Designing a nanobody against a Bradyrhizobium response regulator

The target is a response regulator transcription factor from an unclassified Bradyrhizobium, or possibly one domain of it.

Target sequence: MQACDHIIIVDDDPSILKAVARLLRREGYKPVPFSSVTAFKANAELERAACVILDINLQDGSGIELRQYLNASRADVPVIFITGNEEPAVRQAALNAGCVALVSKPFSASELLVPIKKAVGA

The binder is a 118-residue nanobody, and its starting sequence is: EVQLVESGGGLVQPGGSLRLSCAASDYLSSFNILGWYRQAPGKGREFVAAIIGRDHLEYADSVKGRFTISRDNSKNTVYLQMNSLRAEDTAVYYCAAIRITGPIQYYWGQGTQVTVSS

Here is the predicted structure of the unmutated complex.
Amino acid sequence: MQACDHIIIVDDDPSILKAVARLLRREGYKPVPFSSVTAFKANAELERAACVILDINLQDGSGIELRQYLNASRADVPVIFITGNEEPAVRQAALNAGCVALVSKPFSASELLVPIKKAVGA
Amino acid sequence: EVQLVESGGGLVQPGGSLRLSCAASDYLSSFNILGWYRQAPGKGREFVAAIIGRDHLEYADSVKGRFTISRDNSKNTVYLQMNSLRAEDTAVYYCAAIRITGPIQYYWGQGTQVTVSS
């Protein structure tokens, strides 16, 4: 059986992708970054995803849209949203779509790592 | 172009009631979130109430138990029933509609004035 060993990150900010990937590698995880909704839908190996980290606001879509997309094949996968200053109704829509955590930017390493460890059962 | 037009504002005494309406130029089902916001003079816009998806309702703590958001899809209209009004509720009330299919898009009405004064 192939292990679920990828942590997918979708964010259109390259500095966020780079920082999160570095953090995850340091903690022994296997980060798989995507910079767009299109790249994620085209290339993600969802079978290997242990957790998916989604930015809510993306240039070509939303993290909430991607959470709904995951329902088709990996409804079970833990999702963590990362977010800027969203209207309260948008933040609530993210929570309603289902997530382990909603993490505000800017965030510390522990603000992201704690929910990741919870999500992957460490 | 999406247009939202609010109506039903006015002057009311403390403890009174008003019902706001928001007519949309597109089907309400084409939006993921329908809501009401308000802005008092000299303050930022604040959240009041929303319908999220089909039937999930959210309210700001300051209006819970007093305000009710609803919609009538056949009339493309969103409502805000405001009861037990207080001076602090005085504001311009804005209807909002949000699409989250694709990039997040916000649509706003022009606002309707609600004044609560004795």

The site on the target combines loop residues I56 to S62, N85 and E87 with helical residues I64, E65, P88 to V90, Q92, A93 and N96. Numbering runs sequentially along each chain, without an antibody numbering scheme. All structures and binding effects here are computed, not measured. Each mutant is built on the baseline, the best design up to that point, and compared with it.

The binder's P103, in CDR3, rests against the target's D60 and G61. Does P103Y sacrifice binding strength? Yes, predicted strength drops sharply. The mutant cannot be placed reliably on the target, so its contacts are unknown. Proline's compact ring may fit this loop and steady CDR3 in a way tyrosine cannot.

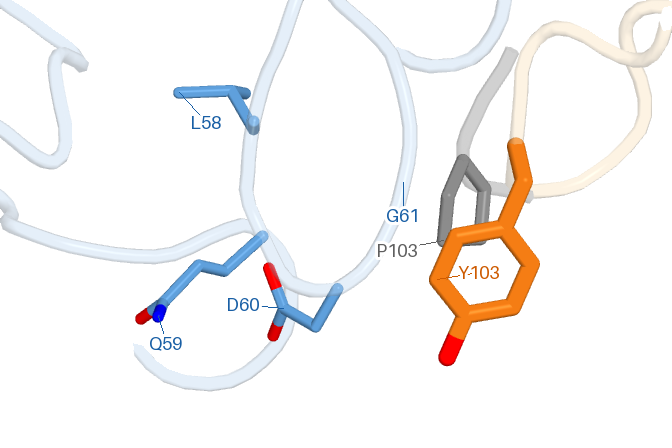
P103Y near target residues L58 to G61, with the old side chain in gray, the new one in orange and the target in blue. Here and below, any dashes link polar atoms that lie close in one sampled model; the text follows the consensus of the predictions, so the two can differ.

Also in CDR3, Y106 lies against the target's E87 and V90. Should Y106F be a priority when choosing which binders to make? No, predicted binding falls. No dependable bound structure emerges, but since only a hydroxyl is removed, that polar group probably matters near the acidic E87.

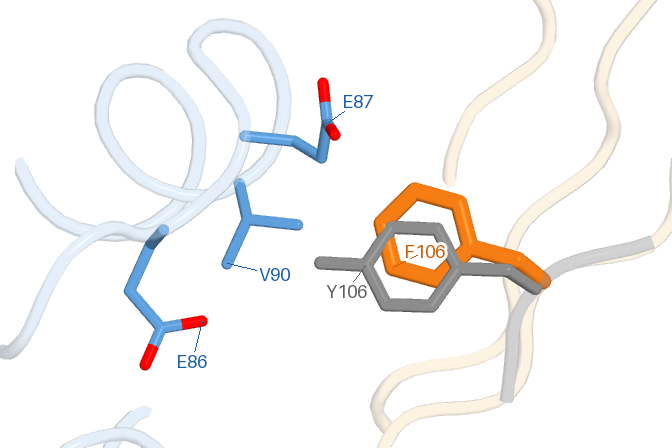
Y106F beside target residues E86, E87 and V90.

I104 of CDR3 contacts the target's S62. Does the I104R mutant bind more tightly than the baseline? No, it is predicted to bind far less tightly. Its placement is uncertain, though a long, charged arginine may be hard to accommodate where a compact hydrophobic side chain sat.

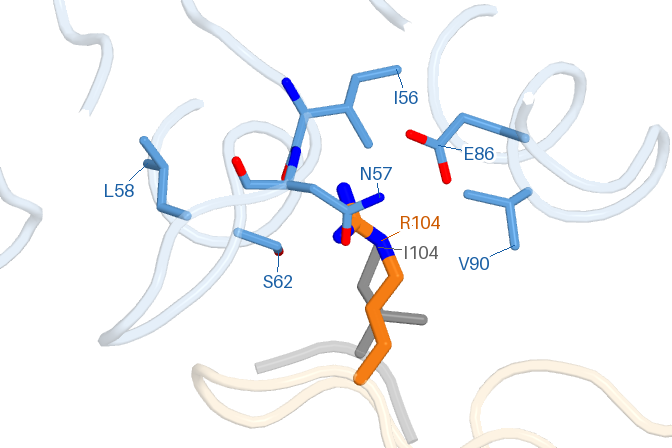
I104R laid onto the baseline pose, with target residues I56, N57, L58, S62, E86 and V90.

In CDR1, I33 covers the target's A89, V90 and A93. Does I33W cost binding strength? Yes, the predicted loss is large. No trustworthy binding arrangement is found. These small helical residues let the binder approach closely, and tryptophan is probably too bulky for the gap.

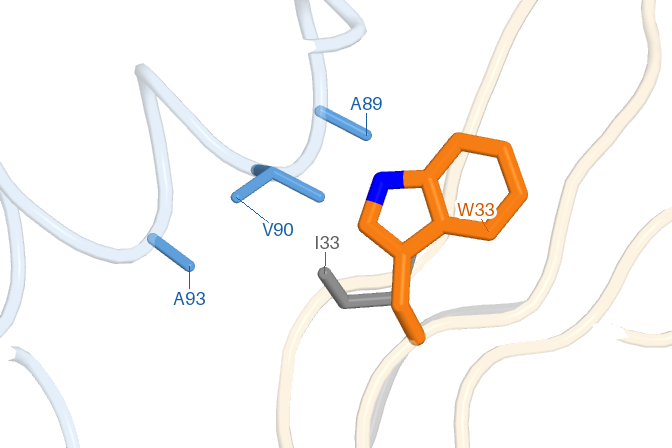
I33W laid onto the baseline pose, with target residues A89, V90 and A93.

G102 of CDR3 hydrogen-bonds through its backbone to the target's E65. Does G102A deserve priority? No, predicted binding falls steeply, and the complex cannot be modelled with confidence. Even a methyl group may crowd the target, or the loop may need a backbone shape that only glycine adopts easily.

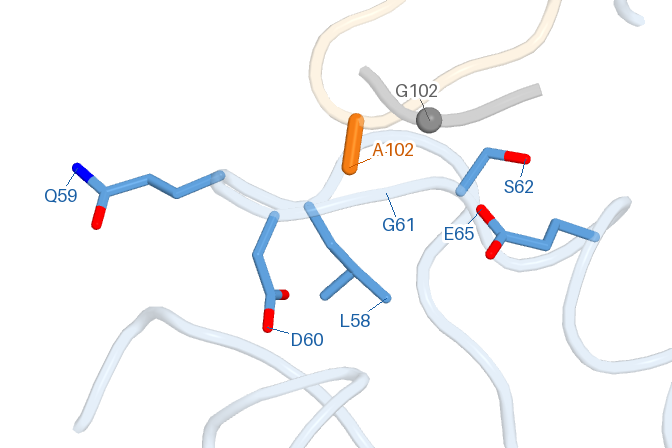
G102A laid onto the baseline pose, with target residues L58 to S62 and E65.

The binder's I100, in CDR3, makes a backbone hydrogen bond to the target's S62 and leans on I64. Does I100P bind more tightly than the baseline? No, far less tightly in the prediction, with no reliable pose. Proline lacks a backbone NH and restricts the chain's shape, either of which could disrupt the bond to S62.

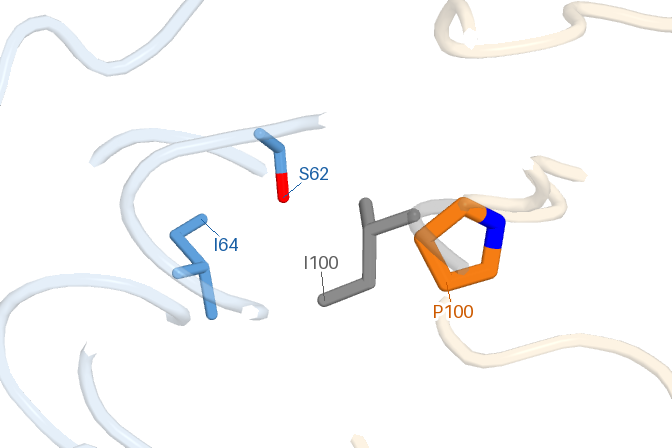
I100P laid onto the baseline pose, with target residues S62 and I64.

The binder's G102, with its backbone bond to the target's E65, can also be exchanged for a small polar residue. Does G102T sacrifice strength? Yes, computed strength is much lower, and the binding mode is unresolved. Threonine's hydroxyl does not seem to compensate for added bulk or lost backbone freedom.

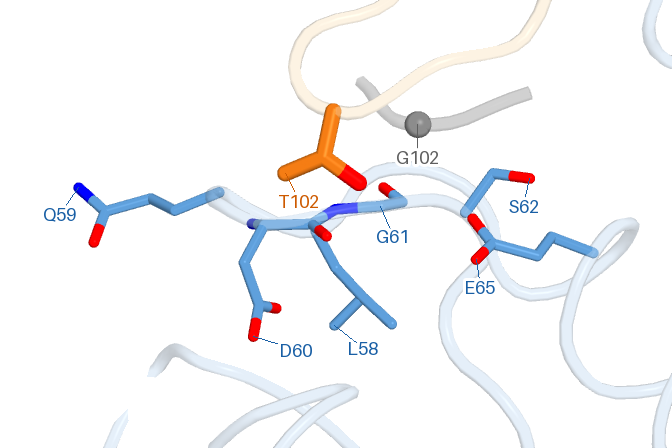
G102T laid onto the baseline pose, with target residues L58 to S62 and E65.

The binder's I100, which engages the target's S62 and I64, has an isomer in leucine. Should I100L be prioritized? Yes, predicted binding rises greatly. L100 keeps both contacts and also reaches the target's V90, while the binder's Y106 gains a hydrogen bond to the target's N85. Leucine branches farther from the backbone, which probably lets it bridge the hydrophobic I64 and V90. I100L joins the baseline.

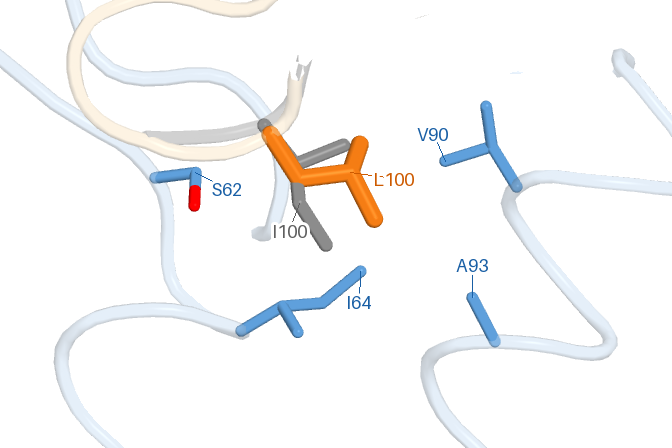
I100L among target residues S62, I64, V90 and A93.

Next door in CDR3, T101 only grazes the target's E65. Does T101N bind more tightly than the baseline? Yes, it is predicted to bind more tightly. N101 brushes the target's E65 and Q68, contacts too faint to explain the gain, although asparagine may suit the local bend of the loop. The baseline now carries I100L/T101N.

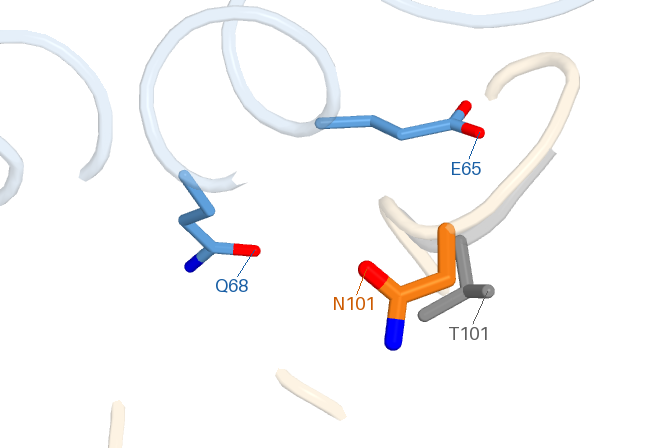
T101N near target residues E65 and Q68.

The binder's L100 spans the target's I64 and V90 and bonds through its backbone to S62. With N101 in place, does L100I give up binding strength? Yes, a great deal of predicted strength is lost. Isoleucine retains S62 and I64 but no longer meets V90, supporting the idea that leucine's advantage lies in its reach.

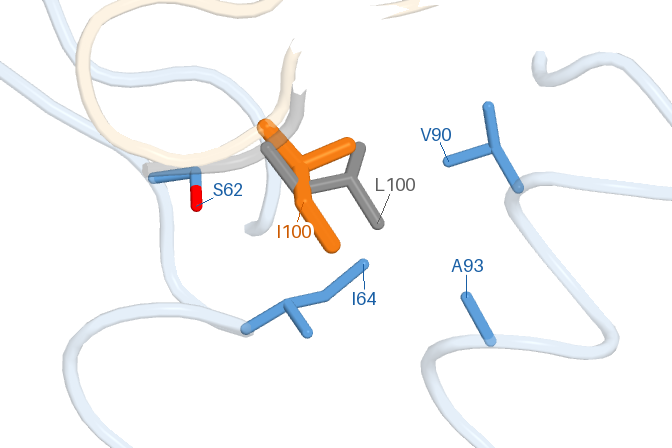
L100I among target residues S62, I64, V90 and A93.

The binder's I104 sits against the target's S62. Is I104L one to prioritize? No, predicted binding falls a long way. L104 touches more of the target, meeting I56, S62 and V90, but the binder's L100 loses its contact with V90. The new leucine may displace a more valuable interaction, so extra contacts at one position need not help the whole.

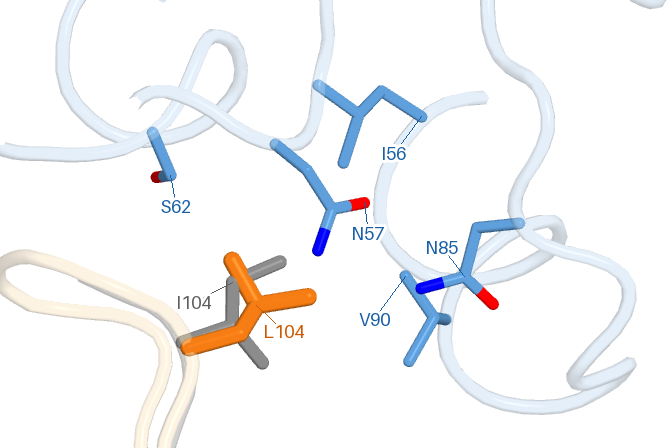
I104L among target residues I56, N57, S62, N85 and V90.

I98 of CDR3 presses on the target's V90. Does I98L bind more tightly than the baseline? No, it is expected to bind much less tightly. L98 only skims V90, and the binder's L100 loses V90 as well. Isoleucine's branch near the backbone seems to fill this spot while leaving its neighbor well placed.

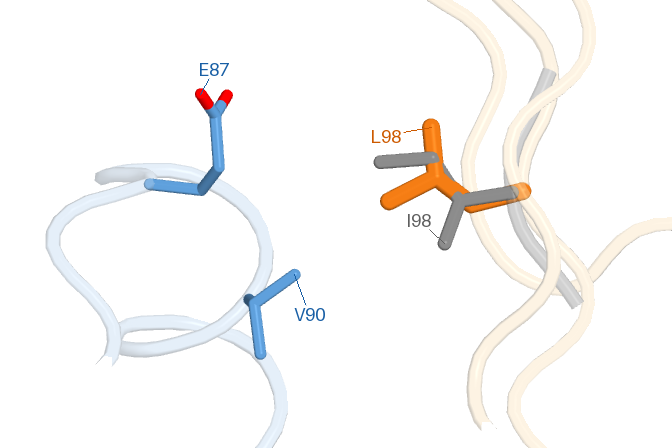
I98L beside target residues E87 and V90.

The binder's G102 still makes its backbone bond to the target's E65. Does G102H sacrifice strength in the current baseline? Yes, the predicted penalty is large, and no convincing complex is obtained. Alanine, threonine and histidine differ in size and polarity yet fare alike, suggesting that having a side chain here is itself the problem.

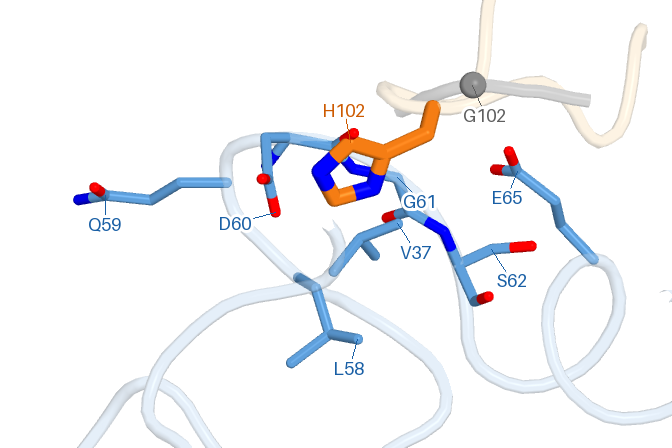
G102H laid onto the baseline pose, with target residues V37, L58 to S62 and E65.

In CDR2, the binder's E58 lies against the target's Q92. Should E58L be given priority? Yes, predicted binding rises. L58 rests on the target's P88 instead, which framework residue F47 also contacts. A hydrophobic side chain probably suits the nonpolar proline ring, and it avoids the cost of partly burying a charge. The baseline becomes E58L/I100L/T101N.

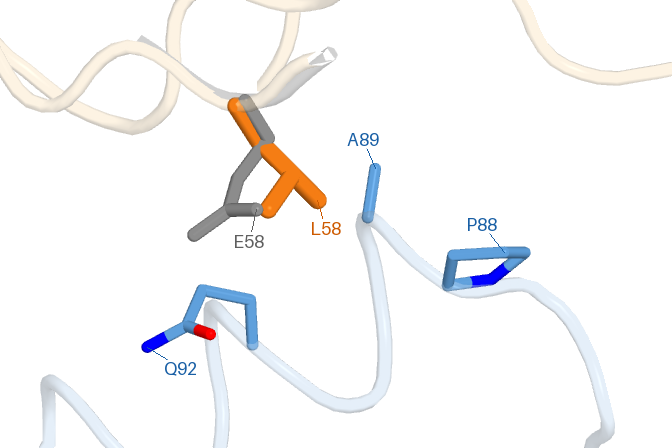
E58L beside target residues P88, A89 and Q92.

The binder's L58 now contacts the target's P88. Does L58F bind more tightly than the baseline? No, about as tightly in the prediction. F58 covers the target's P88, A89 and Q92, and the binder's Y106 picks up contact with V90. However, the binder's I52 loses A89, and its H56 no longer lies against N96. The gains and losses appear to cancel, and leucine stays.

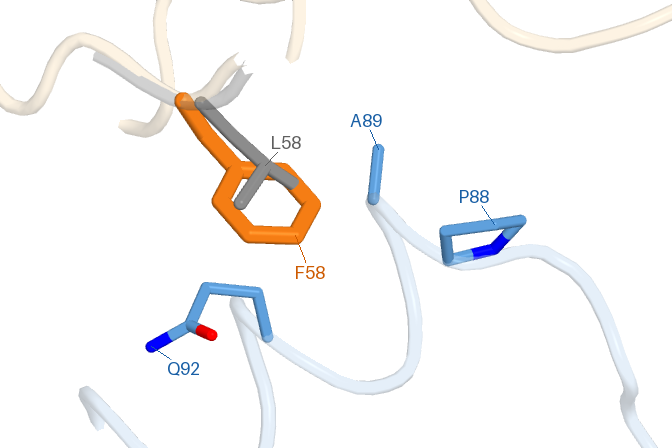
L58F beside target residues P88, A89 and Q92.

The binder's P103 remains against the target's D60 and G61. Does P103L sacrifice binding strength? Yes, predicted strength declines. L103 keeps D60 but loses G61, although the binder's G102 gains a hydrogen bond between its backbone and that of the target's S62. As with tyrosine, giving up proline's fit and rigidity probably outweighs what the new side chain offers.

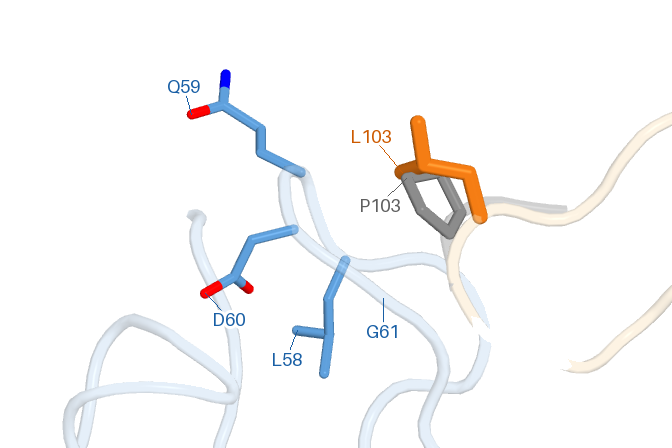
P103L near target residues L58 to G61.

The best design overall is E58L/I100L/T101N, which has a confidently modelled interface and is predicted to bind far better than the starting nanobody.

Final sequence: EVQLVESGGGLVQPGGSLRLSCAASDYLSSFNILGWYRQAPGKGREFVAAIIGRDHLLYADSVKGRFTISRDNSKNTVYLQMNSLRAEDTAVYYCAAIRLNGPIQYYWGQGTQVTVSS

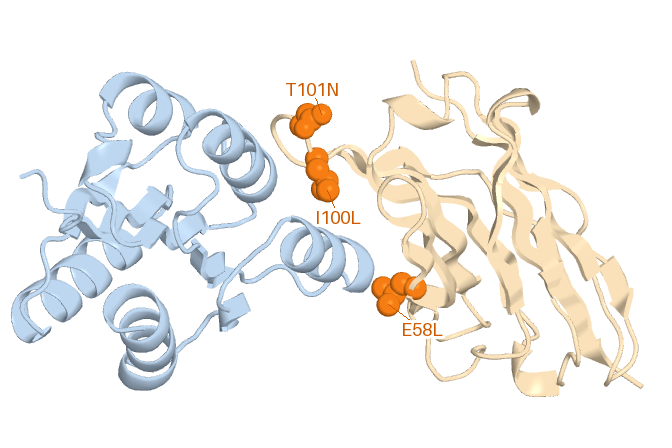
The final complex, with the target in pale blue, the binder in pale orange and the side chains that differ from the start as orange spheres.

The predictions favor a binder that fits closely shaped aliphatic side chains around the target's V90: isoleucine at binder positions 33 and 98, and leucine at 100, where it also reaches I64. Isoleucine is preferred at 104 too, beside the target's S62. Leucine and isoleucine are not interchangeable in this cluster, and every swap that costs L100 its contact with V90 is predicted to weaken binding greatly.

Along the target's D60 to E65 stretch, the predictions favor backbone hydrogen bonds from binder positions 100 and 102, with asparagine at 101, glycine at 102 and proline at 103. Position 106 does better with tyrosine, which bonds to the target's N85 in the final model. Over the target's P88, position 58 prefers a hydrophobic residue, with leucine and phenylalanine about equal. The binder's Y37, F47, I52 and H56 complete the modelled interface, Y37 hydrogen-bonding to the target's E87 and H56 to N96, though none of the four is varied here.

The substitutions to avoid, by these predictions, are tryptophan at 33, proline at 100, arginine at 104, replacements for G102 or P103, removal of the Y106 hydroxyl, and changes in branching that unsettle the cluster around the target's V90.